# Side-chain edits to a minibinder against a putative nitroreductase

A lone tryptophan sits among the many arginines of this binding site, on a putative nitroreductase TM1586 domain-containing protein from Eubacteriales. The binder has 70 residues, forming three helices and a tail. All structures and changes in binding described here are predictions, not measurements.

Target: MTTLETLFSPMQKEKLRQAALVRTSCRSFAGAPDTAAFAALSYVVGRCALPGARLVLTPVDESLFTGTILGMGRITGCKMAAVVIACGTEALCRVNAGILGEAFVLEATALGLGTCWVSGTYRRKQIRLPMQENETLLAVIAVGVPEKPLQAPENRRRKPLDKLMNAVPADGMMLDVAKLVQIAPSAMNMQPWRMEALPGAFALTISDRALLDGGIALCHAELALRGVHRWVYSAAHGGITAVAQGKFVP

Starting binder: MVSAAEYFYNSPNLSDEELDEKMIEYLEELLEEFKENGEEEFVKIVERALELAKKGEDELEKEPLPFEYD

The predicted pose of the binder on its target:
Amino acid sequence: MTTLETLFSPMQKEKLRQAALVRTSCRSFAGAPDTAAFAALSYVVGRCALPGARLVLTPVDESLFTGTILGMGRITGCKMAAVVIACGTEALCRVNAGILGEAFVLEATALGLGTCWVSGTYRRKQIRLPMQENETLLAVIAVGVPEKPLQAPENRRRKPLDKLMNAVPADGMMLDVAKLVQIAPSAMNMQPWRMEALPGAFALTISDRALLDGGIALCHAELALRGVHRWVYSAAHGGITAVAQGKFVP
Amino acid sequence: MVSAAEYFYNSPNLSDEELDEKMIEYLEELLEEFKENGEEEFVKIVERALELAKKGEDELEKEPLPFEYD
Repeated sequence: MTTLETLFSPMQKEKLRQAALVRTSCRSFAGAPDTAAFAALSYVVGRCALPGARLVLTPVDESLFTGTILGMGRITGCKMAAVVIACGTEALCRVNAGILGEAFVLEATALGLGTCWVSGTYRRKQIRLPMQENETLLAVIAVGVPEKPLQAPENRRRKPLDKLMNAVPADGMMLDVAKLVQIAPSAMNMQPWRMEALPGAFALTISDRALLDGGIALCHAELALRGVHRWVYSAAHGGITAVAQGKFVP
Repeated sequence: MVSAAEYFYNSPNLSDEELDEKMIEYLEELLEEFKENGEEEFVKIVERALELAKKGEDELEKEPLPFEYD
């Protein structure tokens, strides 16, 4: 069974950590991924699996983003999207959907493609996929050739680490994990999660009012963790706590 | 504060008109919560989004909207 701690090889983690540093939302596209990039993304979609979540890569057009009250015209030139689906009603399904979606975003970014998470301002009826009764459309990810080359942002609008965790590590892997989670995308940049670094453990507490965004942050946390570990999920007041426990490599 | 993904979770088949109405309701709920919590930066952002949503004006030439991931 695929789990978050087994989702990526060490080589993929390095590639995707570097992608996370340059990722920013792309709203202006020059076109669809070319044949080689499409094949690579299709492979990612087919290989990345977690319980209760799936991605579908599908052609789209401007109608996906037009006609919504606040979404009209803001994303242009988009010809392809990954559709983010929860396959069940459990909170973990929506967390896993966020993990898979962000993994896709970072793989696309590593290919030099632009991406944009869209969780509200898209036309749901434009997604014409066979879906089971227990499946829910959570978001789409616009993807394509960016009109401008990707560049690391000089300054991301993010909460400082001491607003995201009680005790900020002075250095080391746990600081690297905290910094990578800090730059994870979230709706309105609300960063609806809190972190804690503990002896032999890293914890992320996710609001049940923002489970998809919590999954995005968890993907980033996993990418920065090194060593043999296991994620354990438990109920928390108003959400979920995810704890990675194990033998971490300095 | 509830994200759009969670707010619209059980509304997959709404008409465009129903989605617009629900989006305005969502923004109004966010506004009240941000005001209650003293989140003045987000209050300004949501107030601007509500203004544009009620007018139906295109924001293409203006600042990013509050629902957007960076």

Each mutant is compared with the parent sequence, meaning the best design at that point. Edits always refer to the binder.

## 1. p.Leu19Trp

The edit p.Leu19Trp makes predicted binding stronger. Leu19, in helix 2, only grazes target Arg124, whereas tryptophan lies against target Ile69, Gly120, Thr121 and Arg124. Its longer reach probably explains the gain, even though binder Phe8 leaves target Arg124. This mutant becomes the parent sequence.

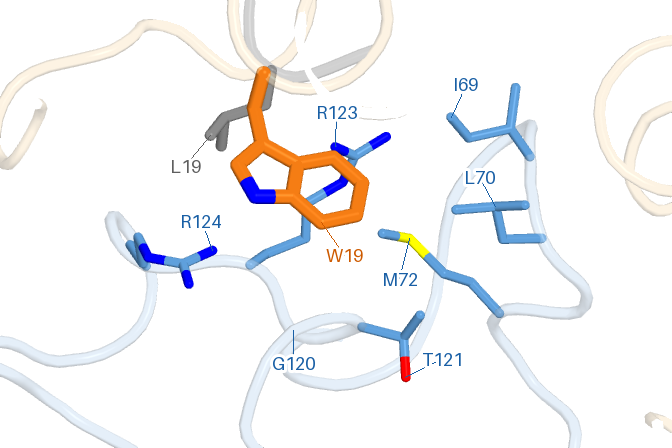
The p.Leu19Trp site, with the old side chain gray, the new one orange, and target residues including Ile69, Gly120 and Arg124 blue. Here and below, any dashes link polar atoms that lie close in one sampled model; the text follows the consensus of the predictions, so the two can differ.

## 2. p.Ser3Pro + p.Asp20Phe + p.Phe67Glu

What p.Ser3Pro + p.Asp20Phe + p.Phe67Glu produces in the model is much weaker binding, with no reliable placement of the binder. In the parent sequence, Ser3 hydrogen-bonds backbone to backbone with target Arg209, Asp20 forms a salt bridge with target Arg123, and Phe67 rests on target Met188. Any of the edits could be responsible.

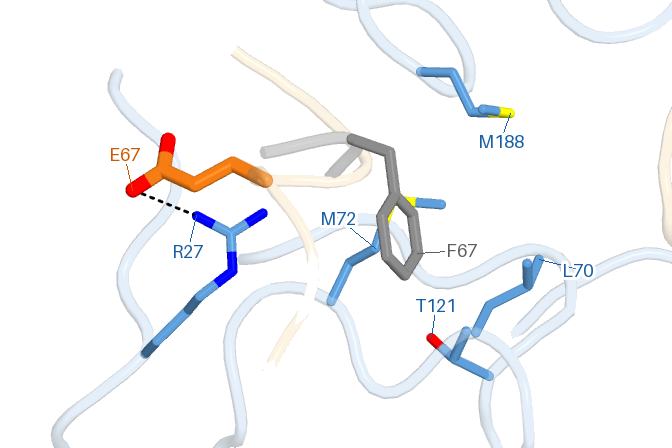
The p.Phe67Glu site with target Arg27, Leu70 and Met188.

## 3. p.Trp19Ile + p.Pro64Phe

What is modeled here is p.Trp19Ile + p.Pro64Phe, and it appears to impair binding severely. Ile19 touches only target Arg123, giving up tryptophan's contacts, and binder Glu6 loses packing and a hydrogen bond. Position 64 makes no lasting contact either way, but could affect the tail's shape.

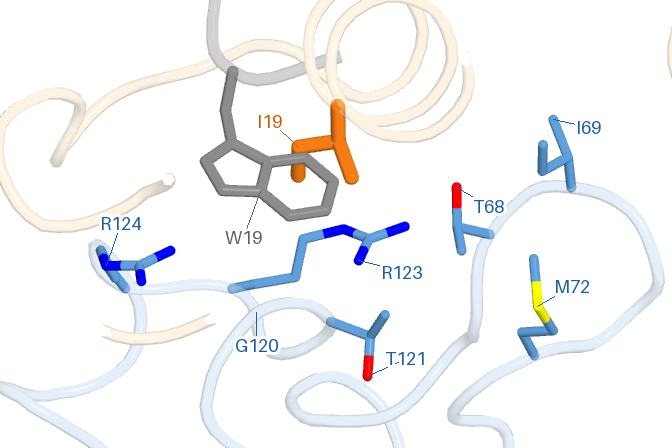
The p.Trp19Ile site with target Ile69, Arg123 and Arg124.

## 4. p.Ala5Ile

Given p.Ala5Ile, the model expects greatly diminished binding and finds no dependable pose. Ala5, in helix 1, packs against target Leu212. Isoleucine is also hydrophobic, so its branched bulk is the likely problem.

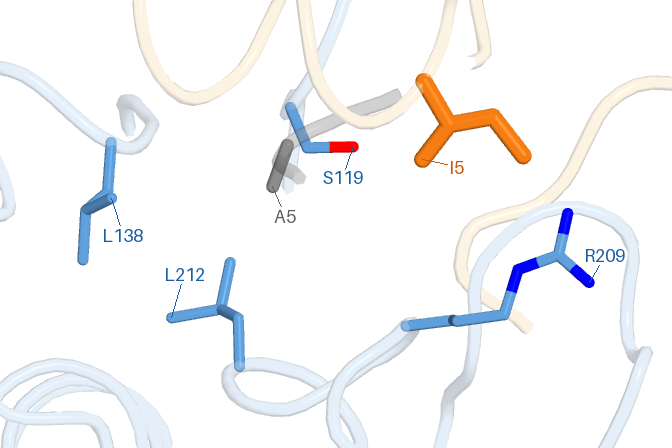
The p.Ala5Ile mutant laid onto the earlier pose, beside target Leu138 and Leu212.

## 5. p.Ala5Phe + p.Glu6Lys + p.Asp70Ser

For p.Ala5Phe + p.Glu6Lys + p.Asp70Ser, the model expects binding to fall steeply, and the pose is uncertain. Position 5 grows again, Glu6 reverses its charge beside target Arg94, and the terminal Asp70 loses the acidic side chain that pairs with target Arg158. Their effects cannot be separated.

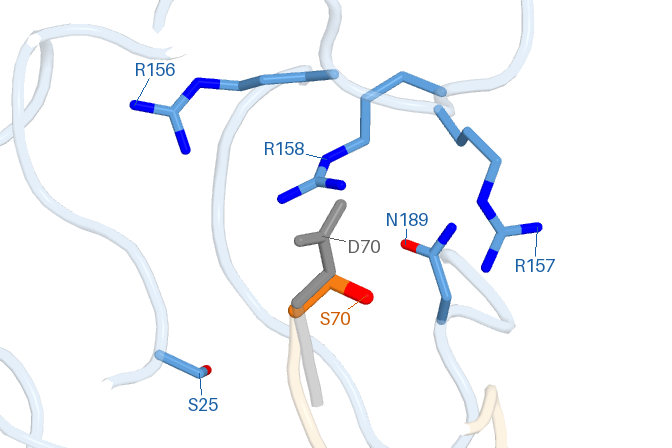
The p.Asp70Ser site with target Ser25, Arg157 and Arg158.

## 6. p.Asp16Glu + p.Ala53Glu + p.Tyr69Glu

The binder with p.Asp16Glu + p.Ala53Glu + p.Tyr69Glu is predicted to underperform the parent sequence badly, with no trustworthy pose. The first edit lengthens an acid paired with target Arg123. The others put charge where Ala53 meets target Ile69 and Leu70, and where Tyr69 meets target Trp117 and Pro185. Both nonpolar surfaces would plausibly disfavor it.

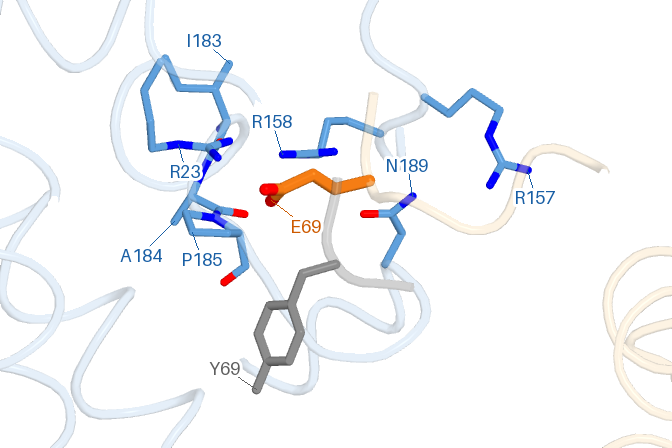
The p.Tyr69Glu site laid onto the earlier pose, with target Arg23, Arg158 and Pro185.

## 7. p.Trp19Arg + p.Asp20Pro

The pair p.Trp19Arg + p.Asp20Pro makes predicted binding far weaker and leaves the placement unresolved. Arginine replaces the ring against target Arg124 with a like charge. Proline removes the salt bridge to target Arg123 and may distort helix 2.

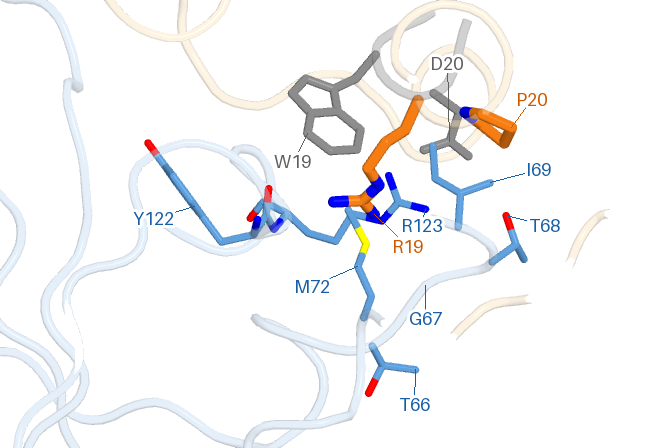
The p.Trp19Arg + p.Asp20Pro mutant laid onto the earlier pose, near target Ile69 and Arg123.

## 8. p.Glu6Gln

What p.Glu6Gln produces is much weaker predicted binding, without a credible pose. Glu6, in helix 1, forms a salt bridge with target Arg94 and hydrogen-bonds to the backbone of target Leu211. Glutamine is nearly the same size but neutral, suggesting that the carboxylate itself matters.

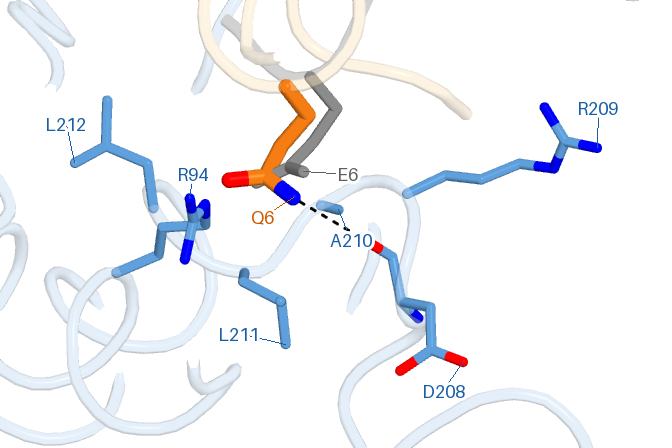
The p.Glu6Gln site with target Arg94, Arg209 and Leu211.

## 9. p.Asp20Phe + p.Phe34Trp

Here p.Asp20Phe + p.Phe34Trp is modeled, and it appears to impair binding heavily, with no convincing pose. Phe20 cannot keep aspartate's salt bridge to target Arg123. Further along helix 2, tryptophan may be too large where Phe34 lies on target Met190. Neither edit is tested alone.

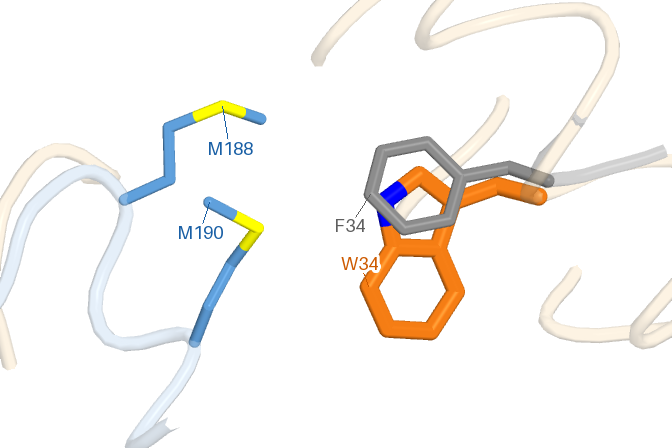
The p.Phe34Trp site laid onto the earlier pose, with target Met188 and Met190.

## 10. p.Tyr69Gln

Given p.Tyr69Gln, the model expects sharply diminished binding. The tail's Tyr69 packs against target Trp117, Ser119, Pro185, Ser186 and Ala187 and hydrogen-bonds to target Asp213. Gln69 holds no stable contact, and binder Ser3 and Ala5 lose theirs too. The ring and hydroxyl therefore seem to anchor more than the tail.

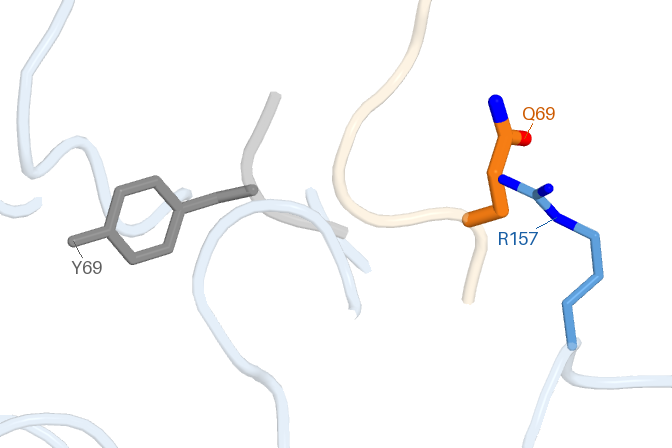
The p.Tyr69Gln site near target Arg157, with the old binder laid onto the new pose.

## 11. p.Met23Arg + p.Val46Ala

For p.Met23Arg + p.Val46Ala, the model expects binding to plunge and cannot settle on a pose. Met23, in helix 2, covers target Ile69, Leu70 and Gly120, a likely poor setting for a charge. Val46 only brushes target Met188, but shrinking it could loosen the binder's own packing.

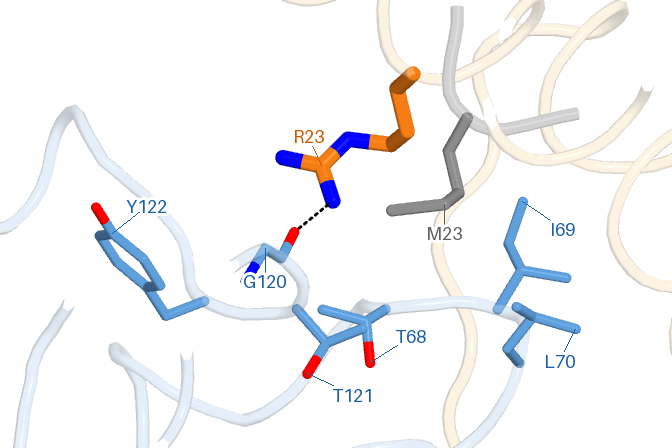
The p.Met23Arg site with target Ile69, Leu70 and Gly120.

## 12. p.Pro64Tyr + p.Leu65Thr + p.Phe67Tyr

The binder with p.Pro64Tyr + p.Leu65Thr + p.Phe67Tyr is predicted to fall far short of the parent sequence. Position 64 still makes no lasting contact, Thr65 loses leucine's contact with target Arg74, and Tyr67 trades packing on target Met188 for a backbone hydrogen bond. Binder Glu6 and Tyr9 also lose hydrogen bonds, so the altered tail may shift the whole binder.

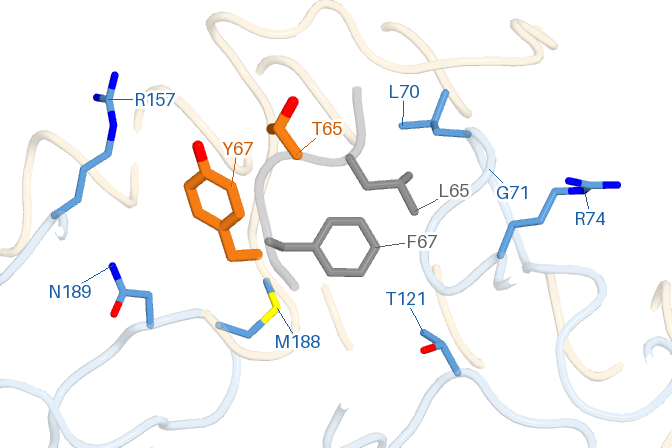
The p.Leu65Thr and p.Phe67Tyr sites with target Leu70, Arg74 and Met188.

## 13. p.Ala4Pro + p.Glu57Tyr

The pair p.Ala4Pro + p.Glu57Tyr makes predicted binding stronger. Ala4 barely reaches the target, while Pro4 packs on target Ser119 and Ala187 from the start of helix 1, where proline is usually tolerated. Tyr57 gives up glutamate's hydrogen bonds to target Thr68 and Met72 and has no consistent contact here. Binder Trp19 gains a hydrogen bond to target Gly120. Neither edit can be credited alone, and both enter the parent sequence.

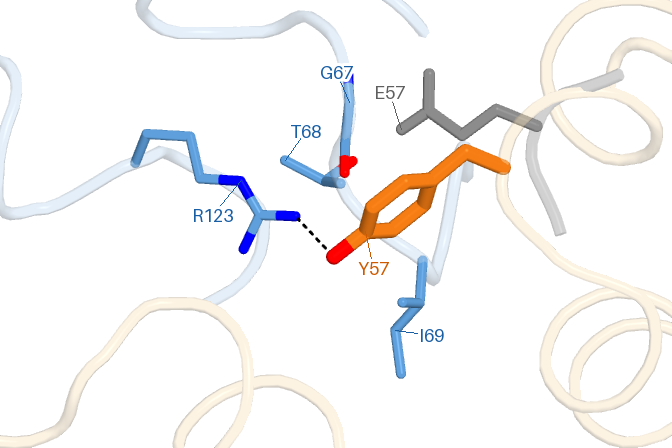
The p.Glu57Tyr site near target Gly67, Thr68 and Ile69, with the old binder laid onto the new pose.

## 14. p.Ser3Pro + p.Phe42Lys + p.Asp70Tyr

What p.Ser3Pro + p.Phe42Lys + p.Asp70Tyr produces is far weaker modeled binding, with the pose in doubt. Proline may disturb Ser3's backbone pairing with target Arg209. Lysine brings positive charge to where Phe42 skims target Arg157 and Met188, and Tyr70 removes the acid facing target Arg158. Each could contribute.

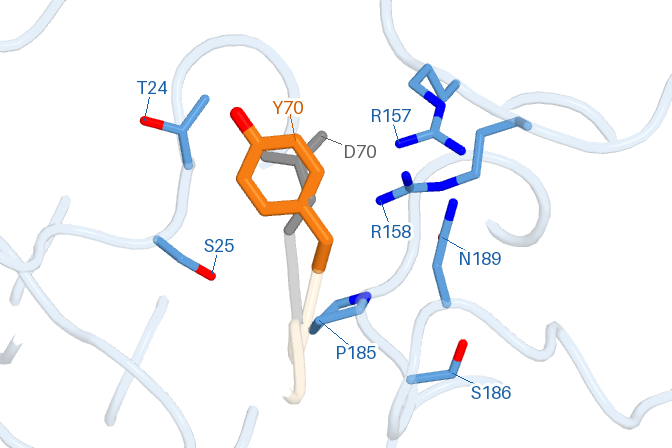
The p.Asp70Tyr site with target Ser25, Arg158 and Asn189.

## 15. p.Ala5Leu + p.Leu30His

The model of p.Ala5Leu + p.Leu30His points to seriously impaired binding and offers no reliable pose. Leu30, which lies on target Met188, becomes more polar. Enlarging Ala5 beside target Leu212 may be enough to explain the result, as p.Ala5Ile suggests.

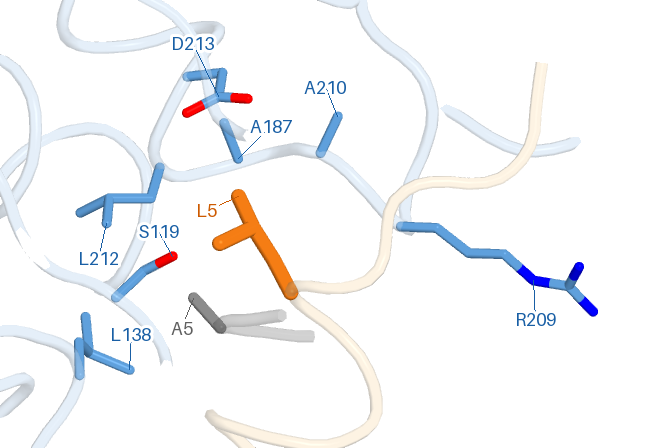
The p.Ala5Leu site with target Leu138, Leu212 and Asp213.

## 16. p.Val2Ile + p.Pro12Glu + p.Leu60Ala

Given p.Val2Ile + p.Pro12Glu + p.Leu60Ala, the model expects improved binding. Ile2 keeps valine's contact with target Arg209. Glu12 only grazes target Arg124 and Lys125, though its charge may suit them. Ala60 exchanges leucine's packing on target Ile69 and Leu70 for a backbone hydrogen bond to target Arg74. Binder Phe34 and Phe42 settle onto target Met188. No single cause stands out, and all three edits join the parent sequence.

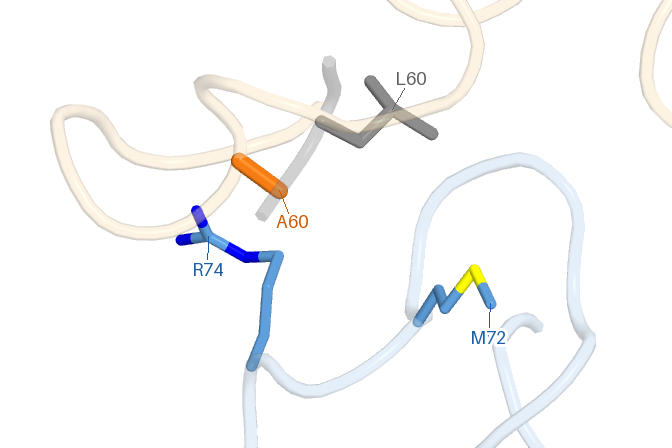
The p.Leu60Ala site with target Met72 and Arg74, with the old binder laid onto the new pose.

## 17. p.Trp19Glu + p.Glu21Lys

For p.Trp19Glu + p.Glu21Lys, the model expects binding to hold about level. Glu19 forms salt bridges with target Arg123 and Arg124, which may offset the loss of tryptophan's packing and its hydrogen bond to target Gly120. Position 21 stays out of steady contact. The parent sequence is retained.

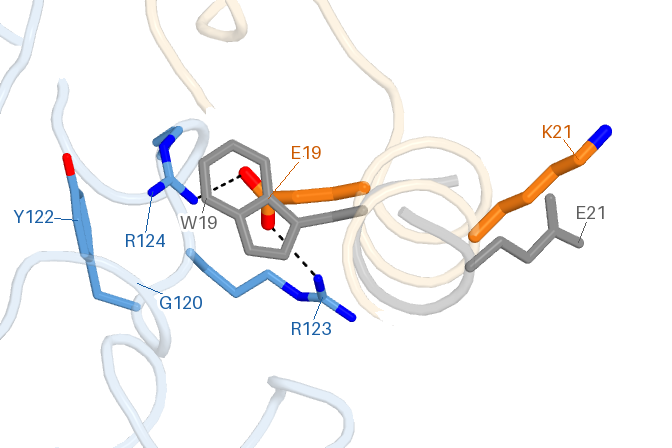
The p.Trp19Glu + p.Glu21Lys sites with target Gly120, Arg123 and Arg124.

## 18. p.Trp19Glu + p.Asp20Asn

The binder with p.Trp19Glu + p.Asp20Asn roughly matches the parent sequence in predicted binding. Glu19 again pairs with target Arg123 and Arg124, perhaps compensating as Asn20 swaps a salt bridge to target Arg123 for a hydrogen bond. Binder Glu6 loses its salt bridge to target Arg94, so that pairing may not be its whole contribution. Neither edit is kept.

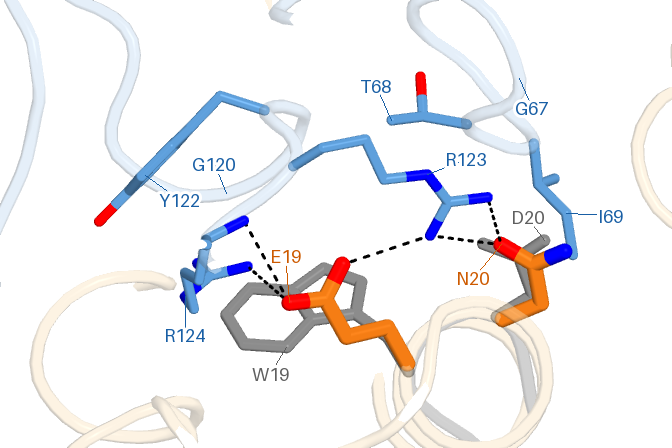
The p.Trp19Glu + p.Asp20Asn sites with target Ile69, Arg123 and Arg124.

## The best design

Mutant 16 is the best overall, with a confidently modeled interface and far stronger predicted binding than the start. It carries p.Val2Ile + p.Ala4Pro + p.Pro12Glu + p.Leu19Trp + p.Glu57Tyr + p.Leu60Ala. In this complex, Tyr57 does pack against target Thr68, Ile69, Leu70 and Met72.

Final binder: MISPAEYFYNSENLSDEEWDEKMIEYLEELLEEFKENGEEEFVKIVERALELAKKGYDEAEKEPLPFEYD

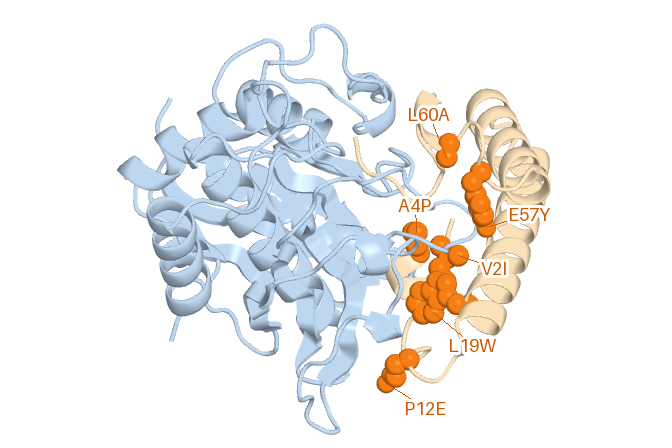
The final complex, with the target pale blue, the binder pale orange, and side chains that differ from the start as orange spheres.

## What the target wants

The predictions most clearly favor three binder residues: a small Ala5 against target Leu212, an acidic Glu6 by target Arg94 and Leu211, and an aromatic Tyr69 between target Trp117 and Asp213. Position 19 does best with a side chain that engages target Arg124, either tryptophan by packing or glutamate by charge.

Evidence from combined edits is less direct. It favors nonpolar residues at binder positions 23 and 53 over target Ile69 and Leu70, and at 30, 34 and 42 over target Met188 and Met190. It also favors acids near target Arg123 and an aspartate at binder position 70 facing target Arg158.

The changes to avoid, by these predictions, are enlarging position 5, neutralizing position 6 and removing the ring at position 69. Charges on the nonpolar patches, positive residues facing the arginines, and proline at positions 3 or 20 also look risky, though each appears only alongside other edits.